# A nanobody against a 2OG-Fe(II) oxygenase, one substitution at a time

The surface this nanobody covers is built mainly from helices and neighbouring loops, with hydrophobic side chains lying among charged ones. It belongs to a 2OG-Fe(II) oxygenase from Pseudomonadota. All structures and binding effects here are computed predictions, not experimental findings.

Target: MDGSKCFVGVCRYLTPGVDLEPHIDNLEWTLPAGTGWALQYQLSANIYLQVPPQGGELELWRVAPDAREYEALKGDRHYGIGREQAGAPDLVIKPEVGDLIFLNPRFIHAVRPVRGTDRVTLSAFVGIKSVTEPLVYWS

Starting nanobody: QVQLVESGGGLVQPGGSLRLSCAASRSISDFDIMGWYRQAPGKERESVASHFSSDKTLYADSVKGRFTISRDNAKNTVYLQMNSLKPEDTAVYYCTTSDAARKERSWGQGTQVTVSS

Modelled complex:
């Protein structure tokens, strides 16, 4: 550990009606300035605190486009790619309260529109520098 | 600019197969994505299949498992193999390319596919 600490964990709310369309994330760009970590792998980690009665399922695709491919898919859209363009997800997960889910955000993923109550997670990012070094985390 | 010319469309019975081809006027290895869209009468154009420069593919729900996109860089050609065709697949099929660095998307003129008994 380099002696710097990030604020750990962010409580995230997705309100009813919000469609988190298929997308990817590059978590390196979210690292605090000055950390200097060279990461081999990056994951998002989400602990589910509240799950809506309908919607809010996590959708996963087995496709990890590189930055150029993703920009070509996105085109002029402000955020994400259309669900029709992404096609059927390869995996759909309905989380339960208390679940911890790690995902590699370089793969296309989405959250189905939430209905009823908010989807609430405690979220952080996890980095892997090497097999011999401790995991790092930030938010 | 790239010119894209589709071929291989036609009339086919349900359950049949067709193979669409798209010849490009420029090396297809230059594009980040090549793909196929389709448009049925009175409907919006929709994505059918995408082939990434990294050889990954995406398919629309309605065609997954039945259609296969592939490319032949030596022939500057992209293919769409369509199996187990259904009347719902009736549409004009368009080839498309995308080059993110140039913010450029090109379309062919389309080829008609009609699936009817």
């Amino acid at each position: 550990m380099d002696g710097s600490k990030c604020f750990v964990g962010v409580c995230r709310y997705l309100t009813p009606g919000v469609d988190l369309e298929p997308h990817i994330d590059n978590l390196e760009w979210t690292l605090p300035a000055g950390t200097g970590w060279a990461l081999q792998y990056q994951l998002s980690a989400n602990i589910y605190l509240q799950v809506p009665p309908q919607g809010g399922e996590l959708e996963l695709w087995r496709v990890a486009p590189d930055a150029r491919e993703y920009e070509a898919l996105k085109g002029d859209r402000h955020y994400g790619i259309g669900r029709e363009q992404a096609g059927a997800p390869d995996l759909v997960i309905k989380p339960e309260v208390g679940d911890l889910i790690f995902l590699n955000p370089r793969f296309i993923h989405a959250v189905r529109p939430v209905r009823g109550t908010d989807r609430v997670t405690l979220s952080a990012f996890v980095g892997i520098k090497s097999v011999t070094e401790p995991l790092v985390y930030w938010s | 600019q790239v010119q894209l010319v589709e071929s291989g469309g036609g009339l086919v019975q349900p359950g049949g197969s067709l193979r669409l081809s798209c010849a490009a006027s420029r090396s297809i290895s230059d594009f980040d994505i090549m793909g196929w869209y389709r448009q049925a009468p009175g409907k919006e154009r929709e994505s059918v299949a995408s082939h990434f420069s990294s050889d990954k593919t995406l398919y629309a729900d309605s065609v997954k498992g039945r259609f296969t996109i592939s490319r032949d860089n030596a022939k500057n050609t992209v293919y769409l193999q369509m199996n187990s065709l259904k009347p719902e697949d009736t549409a004009v099929y368009y080839c498309t390319t995308s080059d993110a660095a140039r913010k450029e998307r090109s379309w062919g003129q389309g080829t008609q596919v009609t699936v009817s008994s």

Numbering runs sequentially along each chain, without an antibody scheme. Each mutant is compared with the incumbent, the best design so far.

## 1. A101L

With A101L, the nanobody likely ranks alongside the starting design, which remains the incumbent. This CDR3 alanine only grazes target Arg68, and the longer leucine does no more.

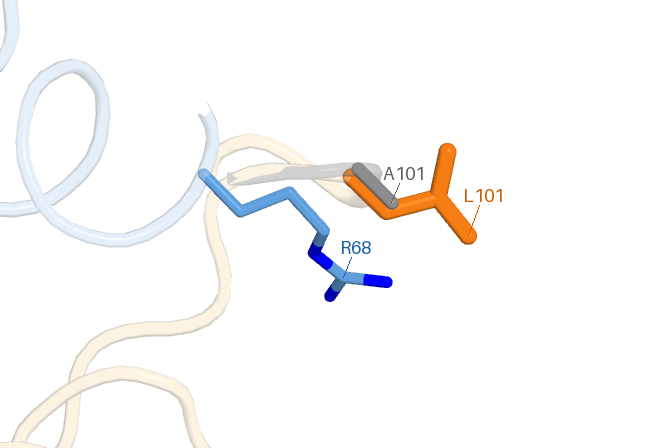
A101L beside target Arg68, with the old side chain gray, the new one orange and the target blue. Dashes in these pictures mark polar contacts in a single prediction; a bond that most other predictions lack is treated as absent in the text.

## 2. L58P

The L58P mutant is predicted to bind far worse than the incumbent. Leu58, in CDR2, rests against target Val63, Leu73, Ala86 and Ile108, whereas the mutant cannot be placed reliably on the target. Proline lacks leucine's reach and constrains the backbone, and either could be responsible.

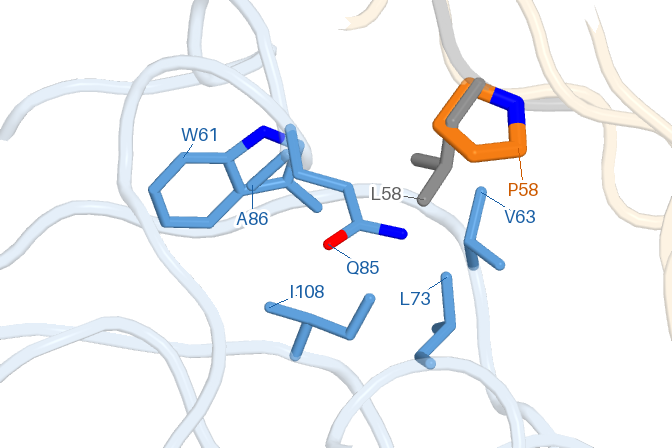
L58P laid onto the earlier pose, with target Trp61, Val63, Leu73, Gln85, Ala86 and Ile108.

## 3. I33L

For I33L, the predicted effect on binding is favorable, and this mutant becomes the incumbent. Both isomers contact target Ala72 and Leu73 from CDR1, while binder Arg105 gains a hydrogen bond to the Ala72 backbone. Moving the branch point away from the main chain may let the same hydrophobic volume sit more comfortably.

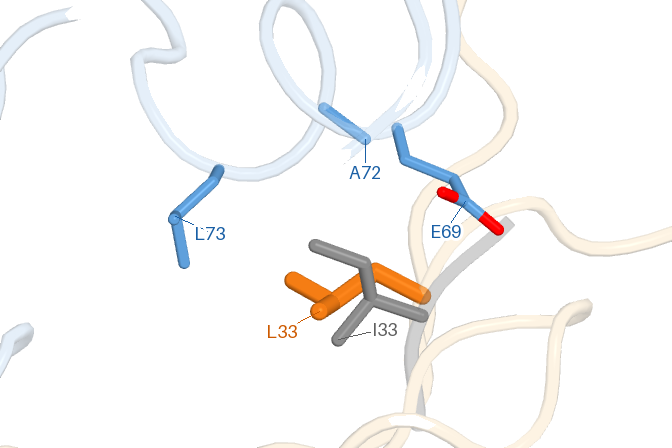
I33L with target Glu69, Ala72 and Leu73.

## 4. A100E

Carrying A100E, the modelled complex appears about as stable as the incumbent, so alanine stays. Either CDR3 side chain lies against target Arg68, Glu71 and Ala72. Any attraction of the new carboxylate to Arg68 may be offset by repulsion from Glu71.

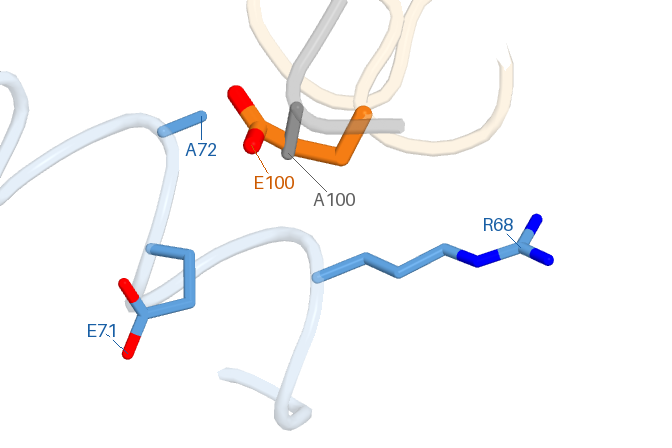
A100E with target Arg68, Glu71 and Ala72.

## 5. F52W

Placed in the incumbent, F52W seems strongly unfavorable to predicted binding. Phe52 of CDR2 nestles against target Val63, Pro65, Glu69 and Leu73; with tryptophan, no convincing binding arrangement emerges. The indole is probably too bulky for this space.

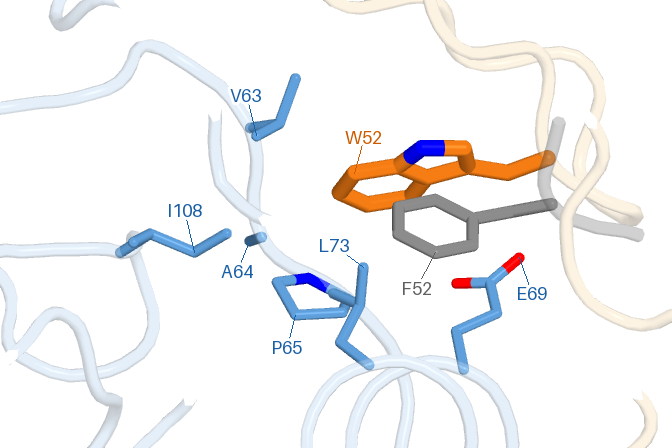
F52W with target Val63, Ala64, Pro65, Glu69, Leu73 and Ile108.

## 6. L58M

For the L58M mutant, the interface is expected to be weaker than the incumbent's. Binder Leu58 touches target Val63, Leu73 and Ile108, and methionine trades Leu73 for Ala86. Binder Ala100 also loses contact with target Glu71 and Ala72. Hydrophobicity alone seems insufficient at position 58, where leucine's forked tip may fit better than a flexible, unbranched chain.

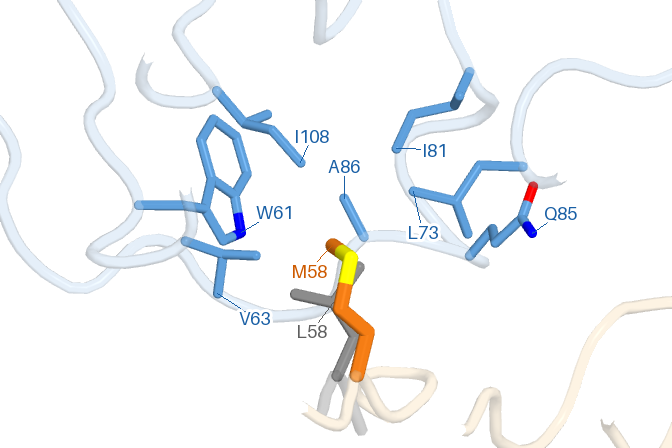
L58M among target residues including Val63, Leu73, Ala86 and Ile108.

## 7. A100G

With A100G, the nanobody is predicted to rank above the incumbent and replaces it, carrying I33L along. Alanine lies against target Arg68, Glu71 and Ala72, which glycine only brushes, so the contacts do not explain the gain. A change in CDR3 backbone freedom is one possibility.

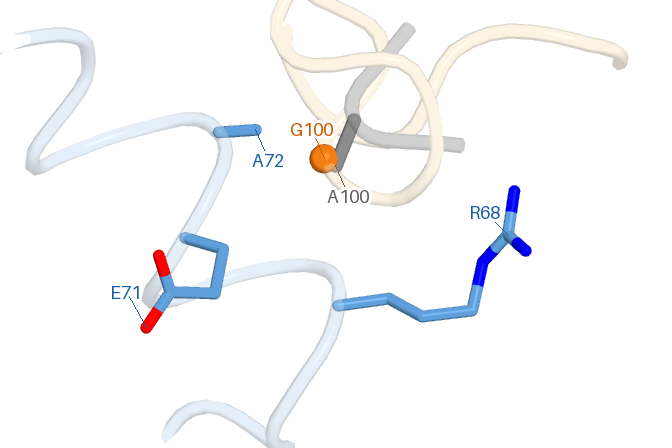
A100G with target Arg68, Glu71 and Ala72.

## 8. A101L

Now next to Gly100, A101L roughly matches the incumbent in predicted binding and is not kept. This time leucine settles against target Arg68, which alanine hardly reaches, but the closer contact brings no evident benefit.

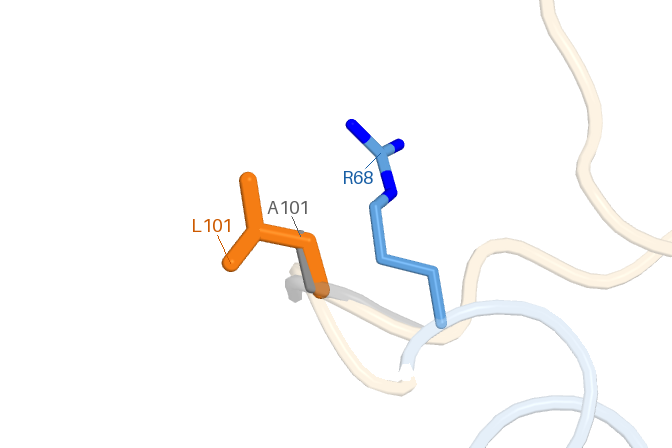
A101L with target Arg68.

## 9. R105K

For R105K, the prediction is essentially no effect, and arginine stays in CDR3. Its hydrogen bond to the backbone of target Ala72 disappears, the shorter lysine finds no lasting partner, and binder Ser98 also loses touch with Ala72. The bond that appeared with I33L therefore looks dispensable, making it a doubtful explanation for that earlier gain.

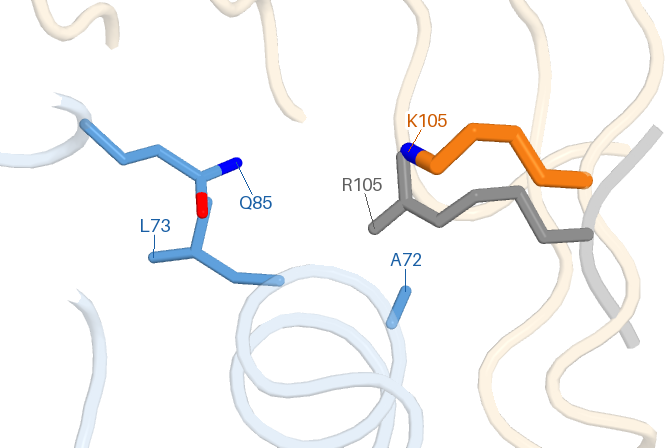
R105K with target Ala72, Leu73 and Gln85.

## 10. D32Y

Carrying D32Y, the modelled complex appears far less stable than the incumbent. Asp32 in CDR1 leans on target Arg68 and forms a salt bridge with it, while the tyrosine mutant has no dependable docking position. Losing the charge, adding a large ring, or both could account for this.

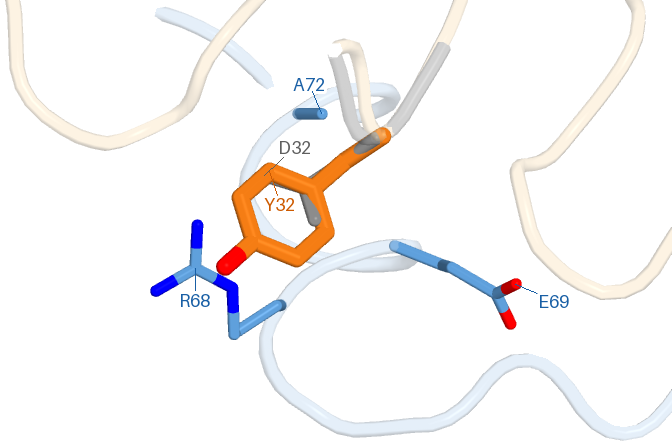
D32Y laid onto the earlier pose, with target Arg68, Glu69 and Ala72.

## 11. A101W

A101W seems inconsequential for predicted binding, and the incumbent stands. Tryptophan, like alanine, merely skims target Arg68, although framework Lys64 gains a hydrogen bond to the backbone of target Ala88. Such indifference to size suggests that position 101 lies at the rim of the interface.

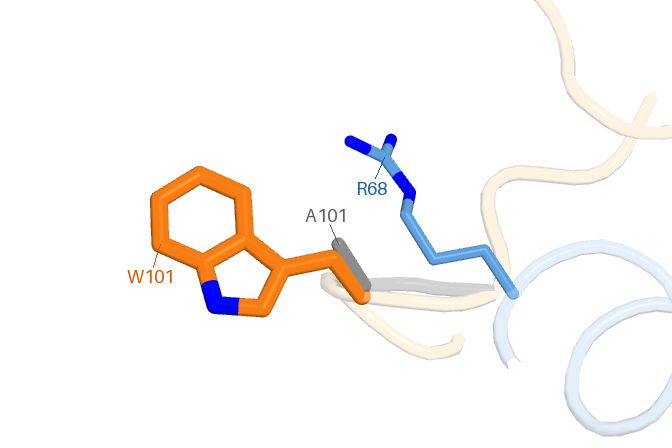
A101W with target Arg68.

## 12. K56G

The K56G mutant is expected to bind much as the incumbent does, and is not carried forward. Lys56 in CDR2 contacts target Val63 and Ala64 and forms a salt bridge with Glu69; glycine keeps only a glancing touch on Val63. Meanwhile, the backbone of binder Ser53 gains a hydrogen bond to target Glu69, and binder Lys64 gains one to the target's Ala88 backbone. These may compensate, or the lysine may contribute little to begin with.

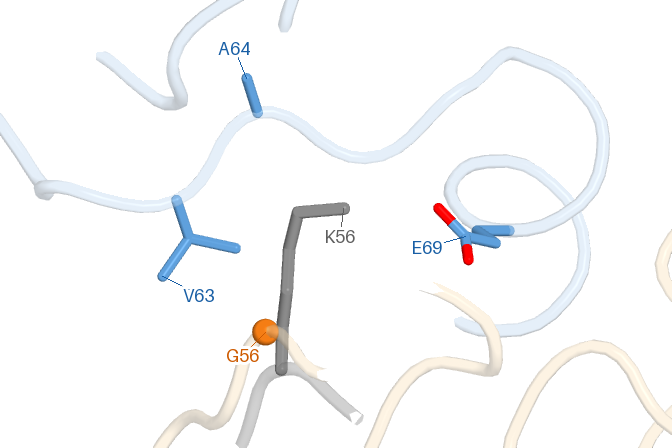
K56G with target Val63, Ala64 and Glu69.

## 13. L58V

With L58V, predicted binding falls far below the incumbent's. Binder Leu58 meets target Val63 and Leu73, but the valine mutant yields no trustworthy complex. Valine is shorter and branches next to the backbone. Together with proline and methionine, it suggests that this site needs both the reach and the shape of leucine.

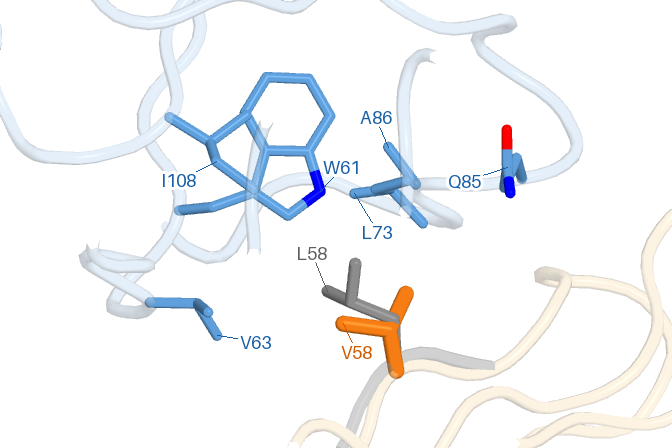
L58V laid onto the earlier pose, with target Trp61, Val63, Leu73, Gln85, Ala86 and Ile108.

## 14. K56R

The nanobody carrying K56R underperforms the incumbent in computed binding. Arginine keeps the contact with target Val63 but loses Ala64 and the Glu69 salt bridge, while binder Lys64 again bonds to the target's Ala88 backbone. Glycine gives up the same bridge without penalty, so the cost may lie in accommodating the broad guanidinium group.

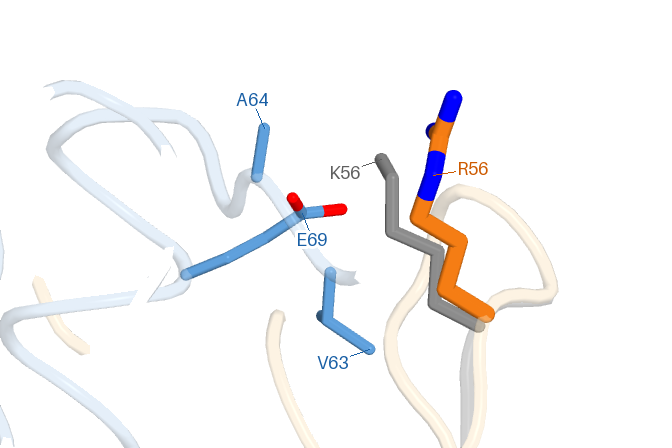
K56R with target Val63, Ala64 and Glu69.

## 15. F52L

For F52L, the predicted effect is favorable, and it joins I33L and A100G in the incumbent. Leucine keeps phenylalanine's contacts with target Glu69 and Leu73 but gives up Val63 and Pro65. New hydrogen bonds link binder Ser50 to target Gln85, the binder's Ser53 backbone to target Glu69, and the backbones of binder Tyr59 and target Ala88.

In exchange, binder Ser47 leaves target Gln85, and binder Asp61 loses its contact with target Gly87 and its hydrogen bond to the Ala88 backbone. A smaller side chain may let CDR2 reseat itself, which also fits the poor result with tryptophan.

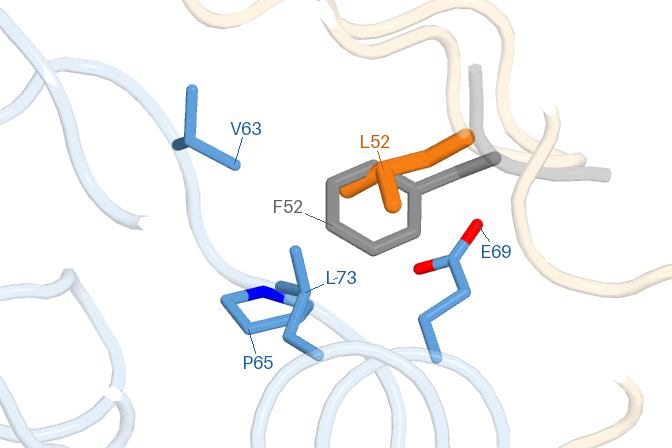
F52L with target Val63, Pro65, Glu69 and Leu73.

## 16. G100I

Carrying G100I, the modelled complex appears about as stable as the incumbent, so glycine stays. Isoleucine restores close contact with target Arg68, Glu71 and Ala72. Binder Ser47 regains target Gln85, and binder Lys64 bonds to the target's Ala88 backbone as Tyr59 lets go of it. The salt bridges from binder Asp99 to target Arg68 and binder Lys103 to target Glu71 are lost. Gains and losses may cancel, and size alone does not explain this position.

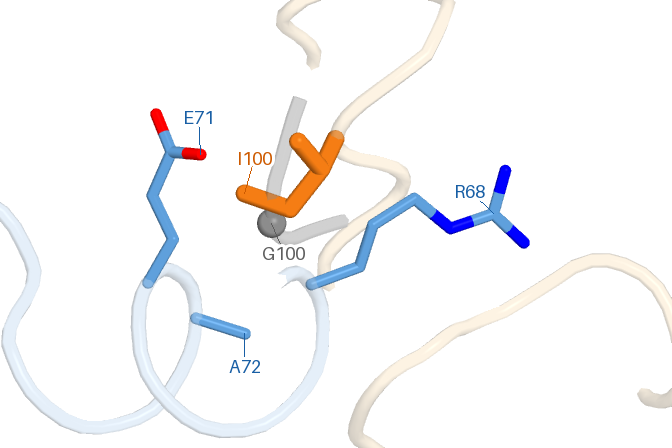
G100I with target Arg68, Glu71 and Ala72.

## The final design

The best design combines I33L, F52L and A100G. It is predicted to bind far better than the starting nanobody, with moderate confidence in the modelled interface.

Final nanobody: QVQLVESGGGLVQPGGSLRLSCAASRSISDFDLMGWYRQAPGKERESVASHLSSDKTLYADSVKGRFTISRDNAKNTVYLQMNSLKPEDTAVYYCTTSDGARKERSWGQGTQVTVSS

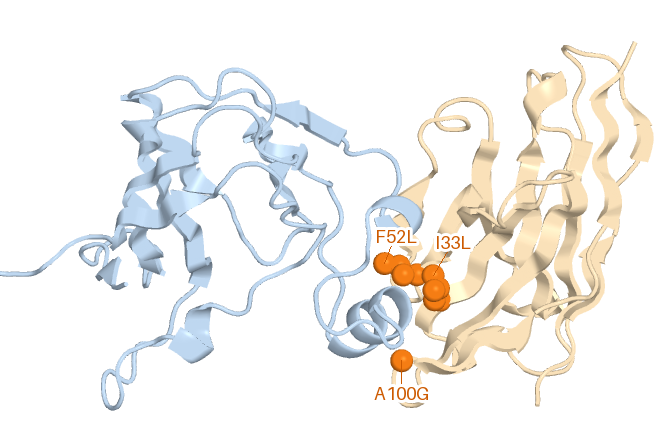
The whole final complex, with the target pale blue, the binder pale orange and the substitutions I33L, F52L and A100G as orange spheres.

## What this target wants from a binder

The predictions favor leucines at binder positions 33, 52 and 58, gathered around target Leu73 and extending to Ala72, Glu69 and Val63 respectively. They also favor keeping binder Asp32 opposite target Arg68.

Polar contacts complete the modelled interface. Binder Ser53 and Ser54 hydrogen-bond to target Glu69, binder Tyr37, Ser50 and Arg105 do so to target Gln85, and binder Lys64, Asp99 and Lys103 pair with target Asp90, Arg68 and Glu71 respectively. Most of these were never substituted, so their individual worth is unknown.

Elsewhere the binder has latitude. Glycine is favored over alanine at 100, though isoleucine does about as well as glycine. Position 101 accepts small or large hydrophobic residues, 105 accepts lysine, and 56 accepts glycine. The predictions argue against arginine at 56 and methionine at 58, and most strongly against tyrosine at 32, tryptophan at 52, and proline or valine at 58.